Minibinder design against archaeal prefoldin subunit beta

The target is prefoldin subunit beta from Archaea: MNKETEKKIQQLQLLEQNLSNIIMQKQTFQMHLMENENALKELEKTNKNAYKIIGTIMISSAKEDLKKELKEQKEILDLRIKNLEKQEKNFKEKAEEIQKEVMKEIK

The starting binder is: SEEEEKKAILRKLLELAKKLLAAAEKGDKEAFKKLAEEFRKIEKENPEVTEDIADIFEDLQLGGEYPKEVVQNLMVMIQVLLSE

The two are predicted to dock like this:
């Protein structure tokens, strides 16, 4: 195996490792999104003020204010997941390109 | 040579990405914005060199809580391109 092919294999390893990191980051944000969606679902069941905890203090908060906060957080989480999906696609496409080059060189 | 010119541009972009990472780690939003504008200028001047990073680079415009992650992914792709 020549040195140029060895470099391409090293590039593939780097890309695959970074893809794993991107997937793990995405899974973390997907878990946070699920937690956010569950909180919104429970908030919709109540007709009363809800409470939020700040440190050791429980503060009464209007349902509509909490709903707005959770929706804003959801928008941020959706954006972060979308960005990570785009990056995953970019890294996959580059890795596929290099893989095809390596396969041609191996014959 | 053309390959040496391409790699010189990629090395410049990698140095800017390192500065972007440092600014993100410090939370220095103004420095980050200024460095991102410099990066964009070089990317626009050299579209044939930056084709493979264009989609990653679009995320620098989004801002938000996690600019460090965008910069890290950008640095990895630039390093891959420099190894070619």
């Amino acid at each position: 195996m020549n040195k140029e092919t060895e470099k391409k294999i090293q590039q593939l390893q780097l890309l695959e490792q970074n893809l794993s990191n991107i997937i793990m980051q995405k899974q973390t944000f997907q878990m946070h999104l699920m937690e956010n969606e569950n909180a919104l679902k429970e908030l919709e069941k109540t007709n009363k003020n809800a409470y939020k905890i700040i440190g050791t203090i429980m503060i009464s908060s209007a349902k509509e204010d909490l709903k707005k906060e959770l929706k804003e957080q959801k928008e941020i989480l959706d954006l972060r997941i979308k960005n990570l999906e785009k990056q995953e696609k970019n890294f996959k496409e580059k890795a596929e390109e290099i893989q095809k080059e390596v396969m041609k060189e191996i014959k | 040579s053309e390959e040496e010119e391409k790699k010189a541009i990629l090395r410049k972009l990698l140095e800017l990405a390192k500065k972007l990472l440092a600014a993100a780690e410090k939370g220095d939003k103004e420095a980050f914005k200024k460095l991102a504008e410099e990066f964009r200028k070089i990317e626009k001047e050299n579209p044939e060199v930056t084709e493979d990073i264009a989609d990653i680079f679009e995320d620098l415009q989004l801002g938000g809580e996690y600019p460090k992650e965008v910069v890290q992914n950008l640095m990895v792709m630039i390093q891959v391109l420099l190894s070619e």

All structures and mutation effects described here come from computation, and none was measured in an experiment.

The first candidate carries V76A and E84S, and its computed binding matches that of the starting design, which remains the current lead. In binder helix 4, Ala76 still touches target Leu14 and Asn18 but no longer reaches Phe91. Ser84, at the binder's C-terminus, gives up the glutamate's salt bridge to target Lys94. Neither lost contact appears essential.

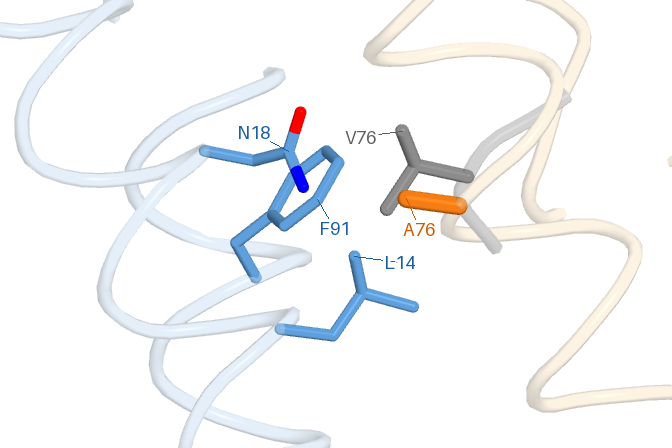
V76A beside target Leu14, Asn18 and Phe91, with the old side chain gray, the new one orange and target residues blue. In every panel, a dashed line is a polar contact in that particular model; the text goes by what most predictions agree on, which may be fewer bonds.

With D59P and M77N, computed binding goes down. Asp59 in binder helix 3 hydrogen-bonds to target Gln87, while Met77 in helix 4 lies against target Leu15, Phe91 and Lys94. The mutant cannot be placed reliably on the target. Proline may distort the helix, and a short, polar asparagine may suit the methionine's greasy surroundings poorly.

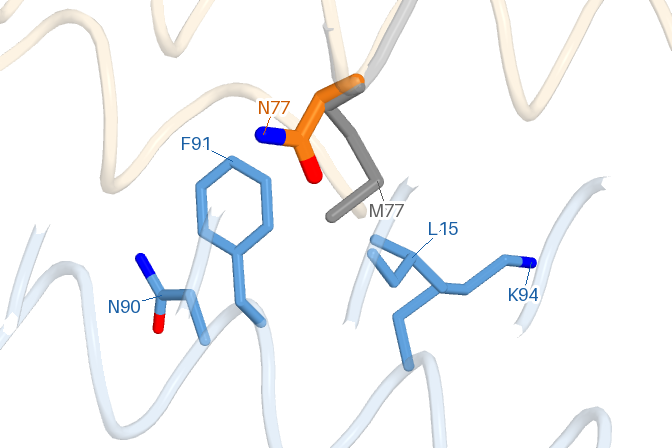
M77N overlaid on the earlier design's pose, with target Leu15, Asn90, Phe91 and Lys94.

The helix 4 pair N73F and V80F is predicted to destabilize the complex. Binder Asn73 hydrogen-bonds to target Asn18 and Gln87, and binder Val80 rests on target Gln11, Leu14 and Leu15. The new contacts are uncertain, but aromatic rings may be too large for either site.

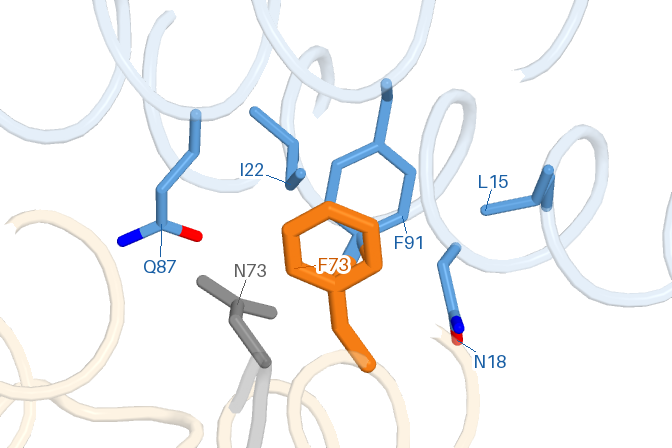
N73F among target Leu15, Asn18, Ile22, Gln87 and Phe91.

A candidate with E58I and N73I scores below the current lead. Isoleucine can replace neither the salt bridge from binder Glu58 to target Lys86 nor the side-chain hydrogen bonds of binder Asn73. With no dependable model of this complex, the cause remains open.

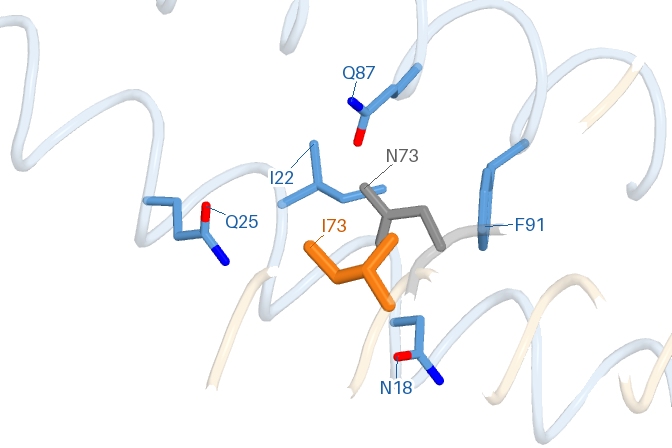
N73I with target Asn18, Ile22, Gln25, Gln87 and Phe91.

When D52E and V76Y are combined, the modelled interface deteriorates. Glutamate keeps the charge that pairs binder Asp52 with target Lys94, whereas tyrosine adds considerable bulk where binder Val76 meets target Leu14, Asn18 and Phe91. Crowding is plausible, though the mutant's placement is too uncertain to show it.

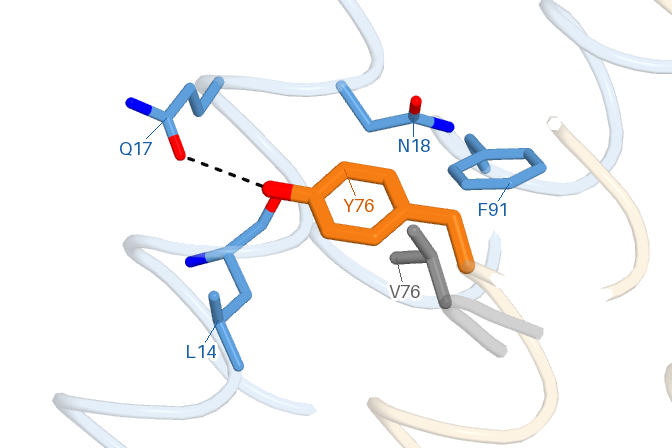
V76Y near target Leu14, Gln17, Asn18 and Phe91.

E69Q with N73E leaves computed binding about level, and the starting design stays. Binder Gln69 trades a salt bridge with target Arg80 for a hydrogen bond to target Gln25. Binder Glu73 still touches target Ile22 and Phe91 but loses the hydrogen bonds to Asn18 and Gln87. Gains elsewhere, including a hydrogen bond from binder Ser83 to target Gln11, may compensate.

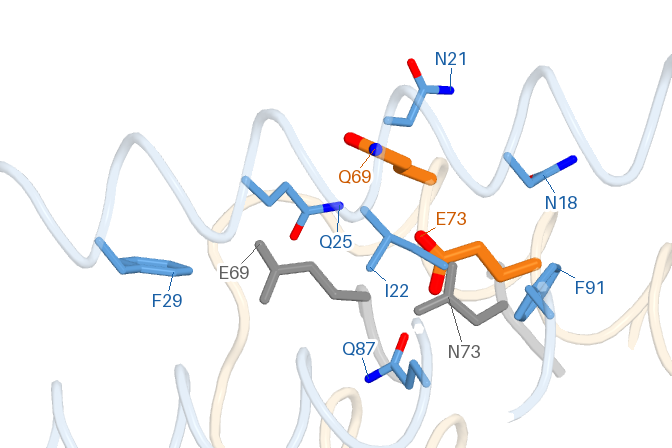
N73E and E69Q with target Asn18, Asn21, Ile22, Gln25, Phe29, Gln87 and Phe91.

Next come Q61M and G63A in helix 3, and computed binding goes up sharply, making this candidate the current lead. Position 61 has no steady target contact before or after, and position 63 only grazes target Arg80. That arginine changes binder partners, however, leaving Tyr66 to pack against Leu62 and form a salt bridge with Asp59. Alanine favors a helix more than glycine does and may steady this segment, although the pair does not reveal either mutation's share.

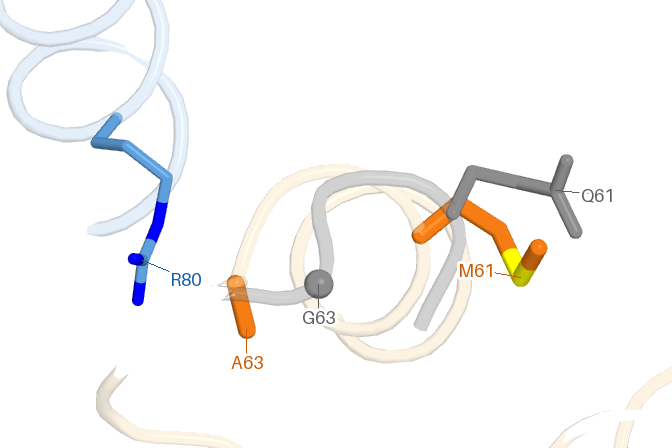
G63A and Q61M with target Arg80, the old binder overlaid on the new pose.

Adding D52S and N73Q is predicted to destabilize the complex greatly. Binder Ser52 only brushes target Asn90, losing the aspartate's backbone hydrogen bond there and its salt bridge to target Lys94. Binder Gln73 stays against target Ile22 but no longer hydrogen-bonds to Asn18 or Gln87. Losing polar contacts on both helices at once may explain the size of the drop.

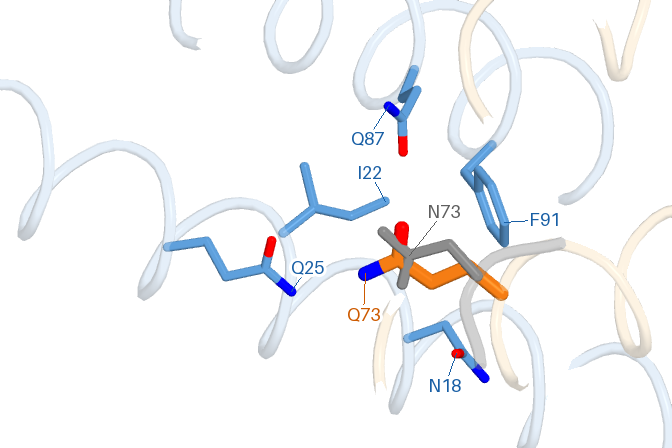
N73Q among target Asn18, Ile22, Gln25, Gln87 and Phe91.

The candidate bearing I56V and E69M scores below the current lead. Binder Ile56 lies against target Gln87 and Phe91, but the smaller valine merely skims Asn90. Binder Met69 keeps the contact with target Gln25 and adds Phe29 and Leu84. The binder also shifts, and its Asp55 leaves target Lys86, so losses along helix 3 may outweigh the methionine's extra reach.

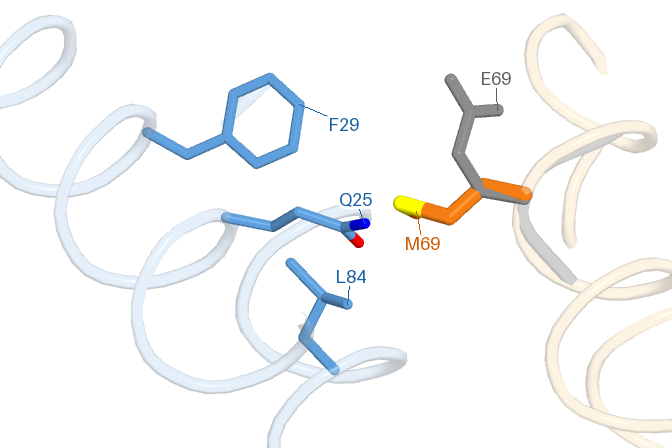
E69M with target Gln25, Phe29 and Leu84, the old binder overlaid on the new pose.

With A36V and S83G, the modelled interface improves, and both mutations join the current lead. Position 36 in helix 2 makes no lasting target contact as either residue. In the binder's tail, Gly83 loses the serine's hydrogen bond to target Gln11, while binder Val80 gains packing on that glutamine. Binder Glu84 loses its salt bridge to target Lys94 but also escapes the like charge of target Glu97. These mixed changes do not clearly explain the gain.

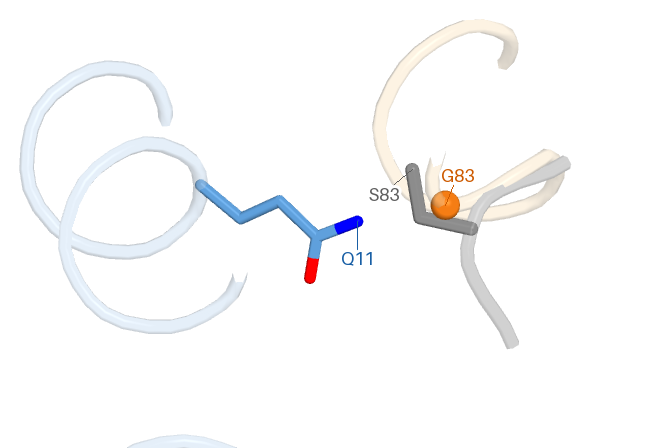
S83G beside target Gln11.

D59L together with A63L scores on a par with the current lead and is not carried forward. Binder Leu59 gives up the salt bridge to target Arg80 and the hydrogen bond to Gln87, but lies against Arg80, Asn83 and Leu84. Binder Leu63 reaches target Phe29 and Arg80, with a backbone hydrogen bond to the latter. New packing seems to offset the lost polar contacts.

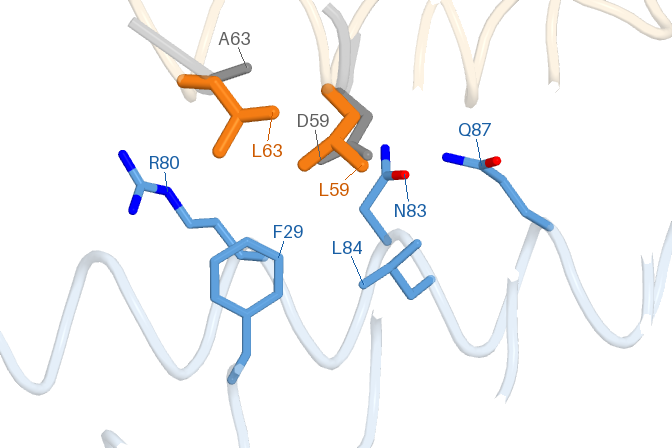
D59L and A63L with target Phe29, Arg80, Asn83, Leu84 and Gln87.

After N73S and V76I, computed binding is essentially unchanged, so the current lead stands. Binder Ser73 keeps the hydrogen bond to target Asn18 but loses Gln87 and Ile22. Binder Ile76 touches target Leu14 and Asn18 without Phe91, as alanine does at this position. Both sites appear to tolerate some variation.

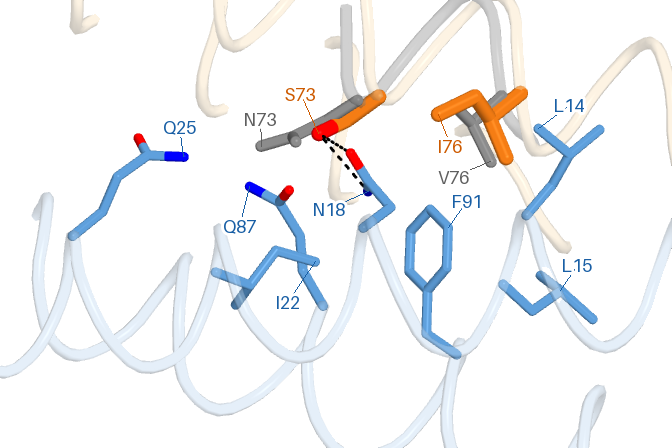
N73S and V76I with target Leu14, Leu15, Asn18, Ile22, Gln25, Gln87 and Phe91.

L20M in helix 1 and F57M in helix 3 are together predicted to stabilize the complex, and this candidate becomes the current lead. Neither position steadily touches the target before or after. Binder Asp52 regains packing on target Lys94, while binder Val80 loses packing on target Gln11. A subtle adjustment within the binder is possible, but the contacts leave the gain unexplained.

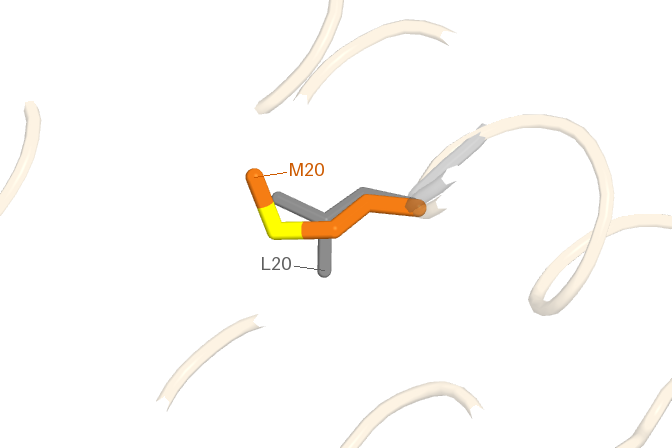
L20M, with no target residue near enough to be drawn.

On adding D59T and V70A, computed binding goes down steeply. Binder Thr59 still touches target Asn83 but loses the Arg80 salt bridge and the Gln87 hydrogen bond, without the added local packing seen in the leucine candidate. In helix 4, Ala70 loses the valine's glancing contact with target Arg80, and binder Leu62 also parts from that arginine. A looser hold on this patch is a likely cause.

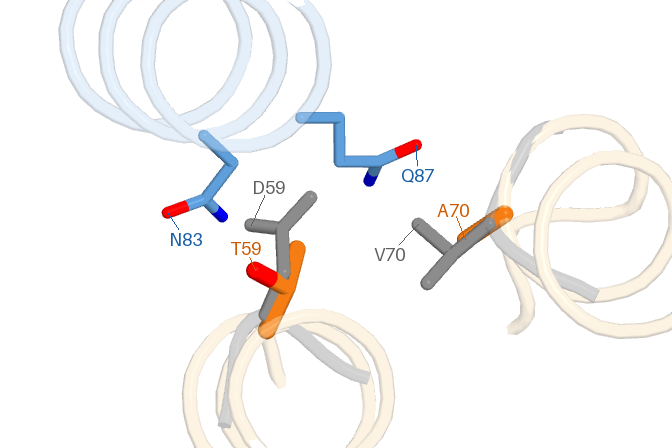
D59T and V70A with target Asn83 and Gln87, the old binder overlaid on the new pose.

A candidate combining V70Y and V80E scores far below the current lead. Binder Tyr70 gains packing on target Gln25 and Arg80 and hydrogen-bonds to the arginine. Binder Glu80, however, touches target Lys94 in place of Gln11 and Leu15, and binder Asp59 loses target Asn83 and Gln87. A charge probably fits poorly beside target Leu15, and the tyrosine's bulk may disturb neighboring contacts.

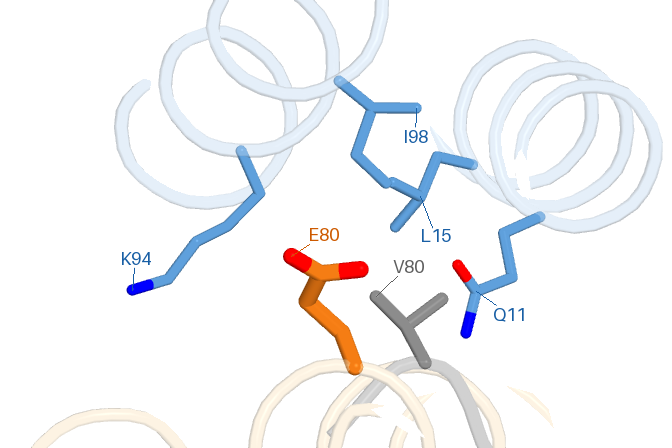
V80E near target Gln11, Leu15, Lys94 and Ile98.

With A63G and V70A, the modelled interface deteriorates. The restored binder Gly63 makes a backbone hydrogen bond to target Arg80, while binder Ala70 has no steady target contact. Elsewhere, binder Asp59 loses target Asn83 and Gln87, and binder Asn73 loses its hydrogen bond to target Gln25. Ala63, Val70 or both may help position these binder neighbors.

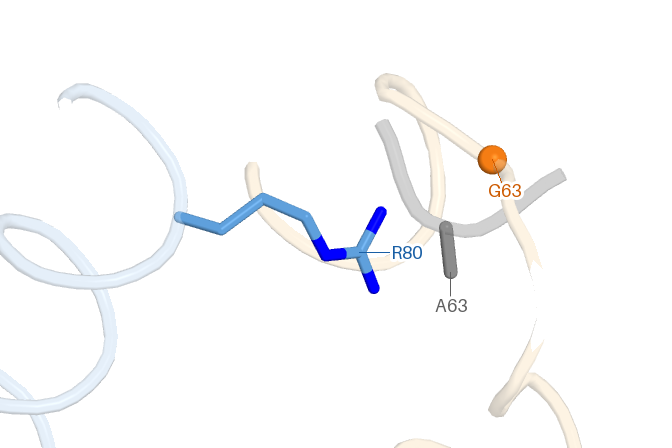
A63G beside target Arg80.

The best design overall carries L20M, A36V, F57M, Q61M, G63A and S83G, scores far above the starting design, and has a confidently predicted interface: SEEEEKKAILRKLLELAKKMLAAAEKGDKEAFKKLVEEFRKIEKENPEVTEDIADIMEDLMLAGEYPKEVVQNLMVMIQVLLGE

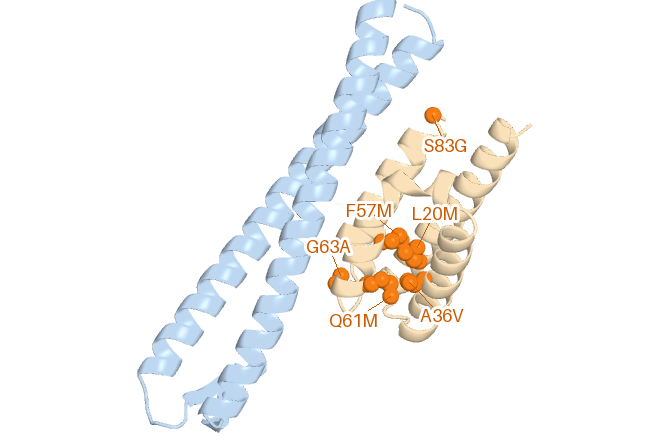
The final complex, with the target pale blue, the binder pale orange and side chains that differ from the start as orange spheres.

The predictions favor a binder that meets this target through helices 3 and 4. On helix 3, they favor acidic residues at 52 and 59, facing target Lys94 and Arg80, with hydrophobic Ile56 against target Gln87 and Phe91 and Leu62 against target Leu79 and Arg80. Leucine at 59 is tolerated when paired with leucine at 63. On helix 4, they favor a compact polar residue at 73, where asparagine links target Asn18, Gln25 and Gln87. Moderately sized hydrophobic residues at 76, 77 and 80 cover target Leu14, Leu15 and Phe91.

Every predicted gain keeps these central residues and alters supporting or peripheral positions. Because the mutations come in pairs, the changes to avoid are tentative: aromatic rings at 73, 76 or 80, isoleucine or glutamine at 73, glutamate at 80, asparagine at 77, proline or threonine at 59, smaller side chains at 52, 56 or 63, and alanine or tyrosine in place of binder Val70.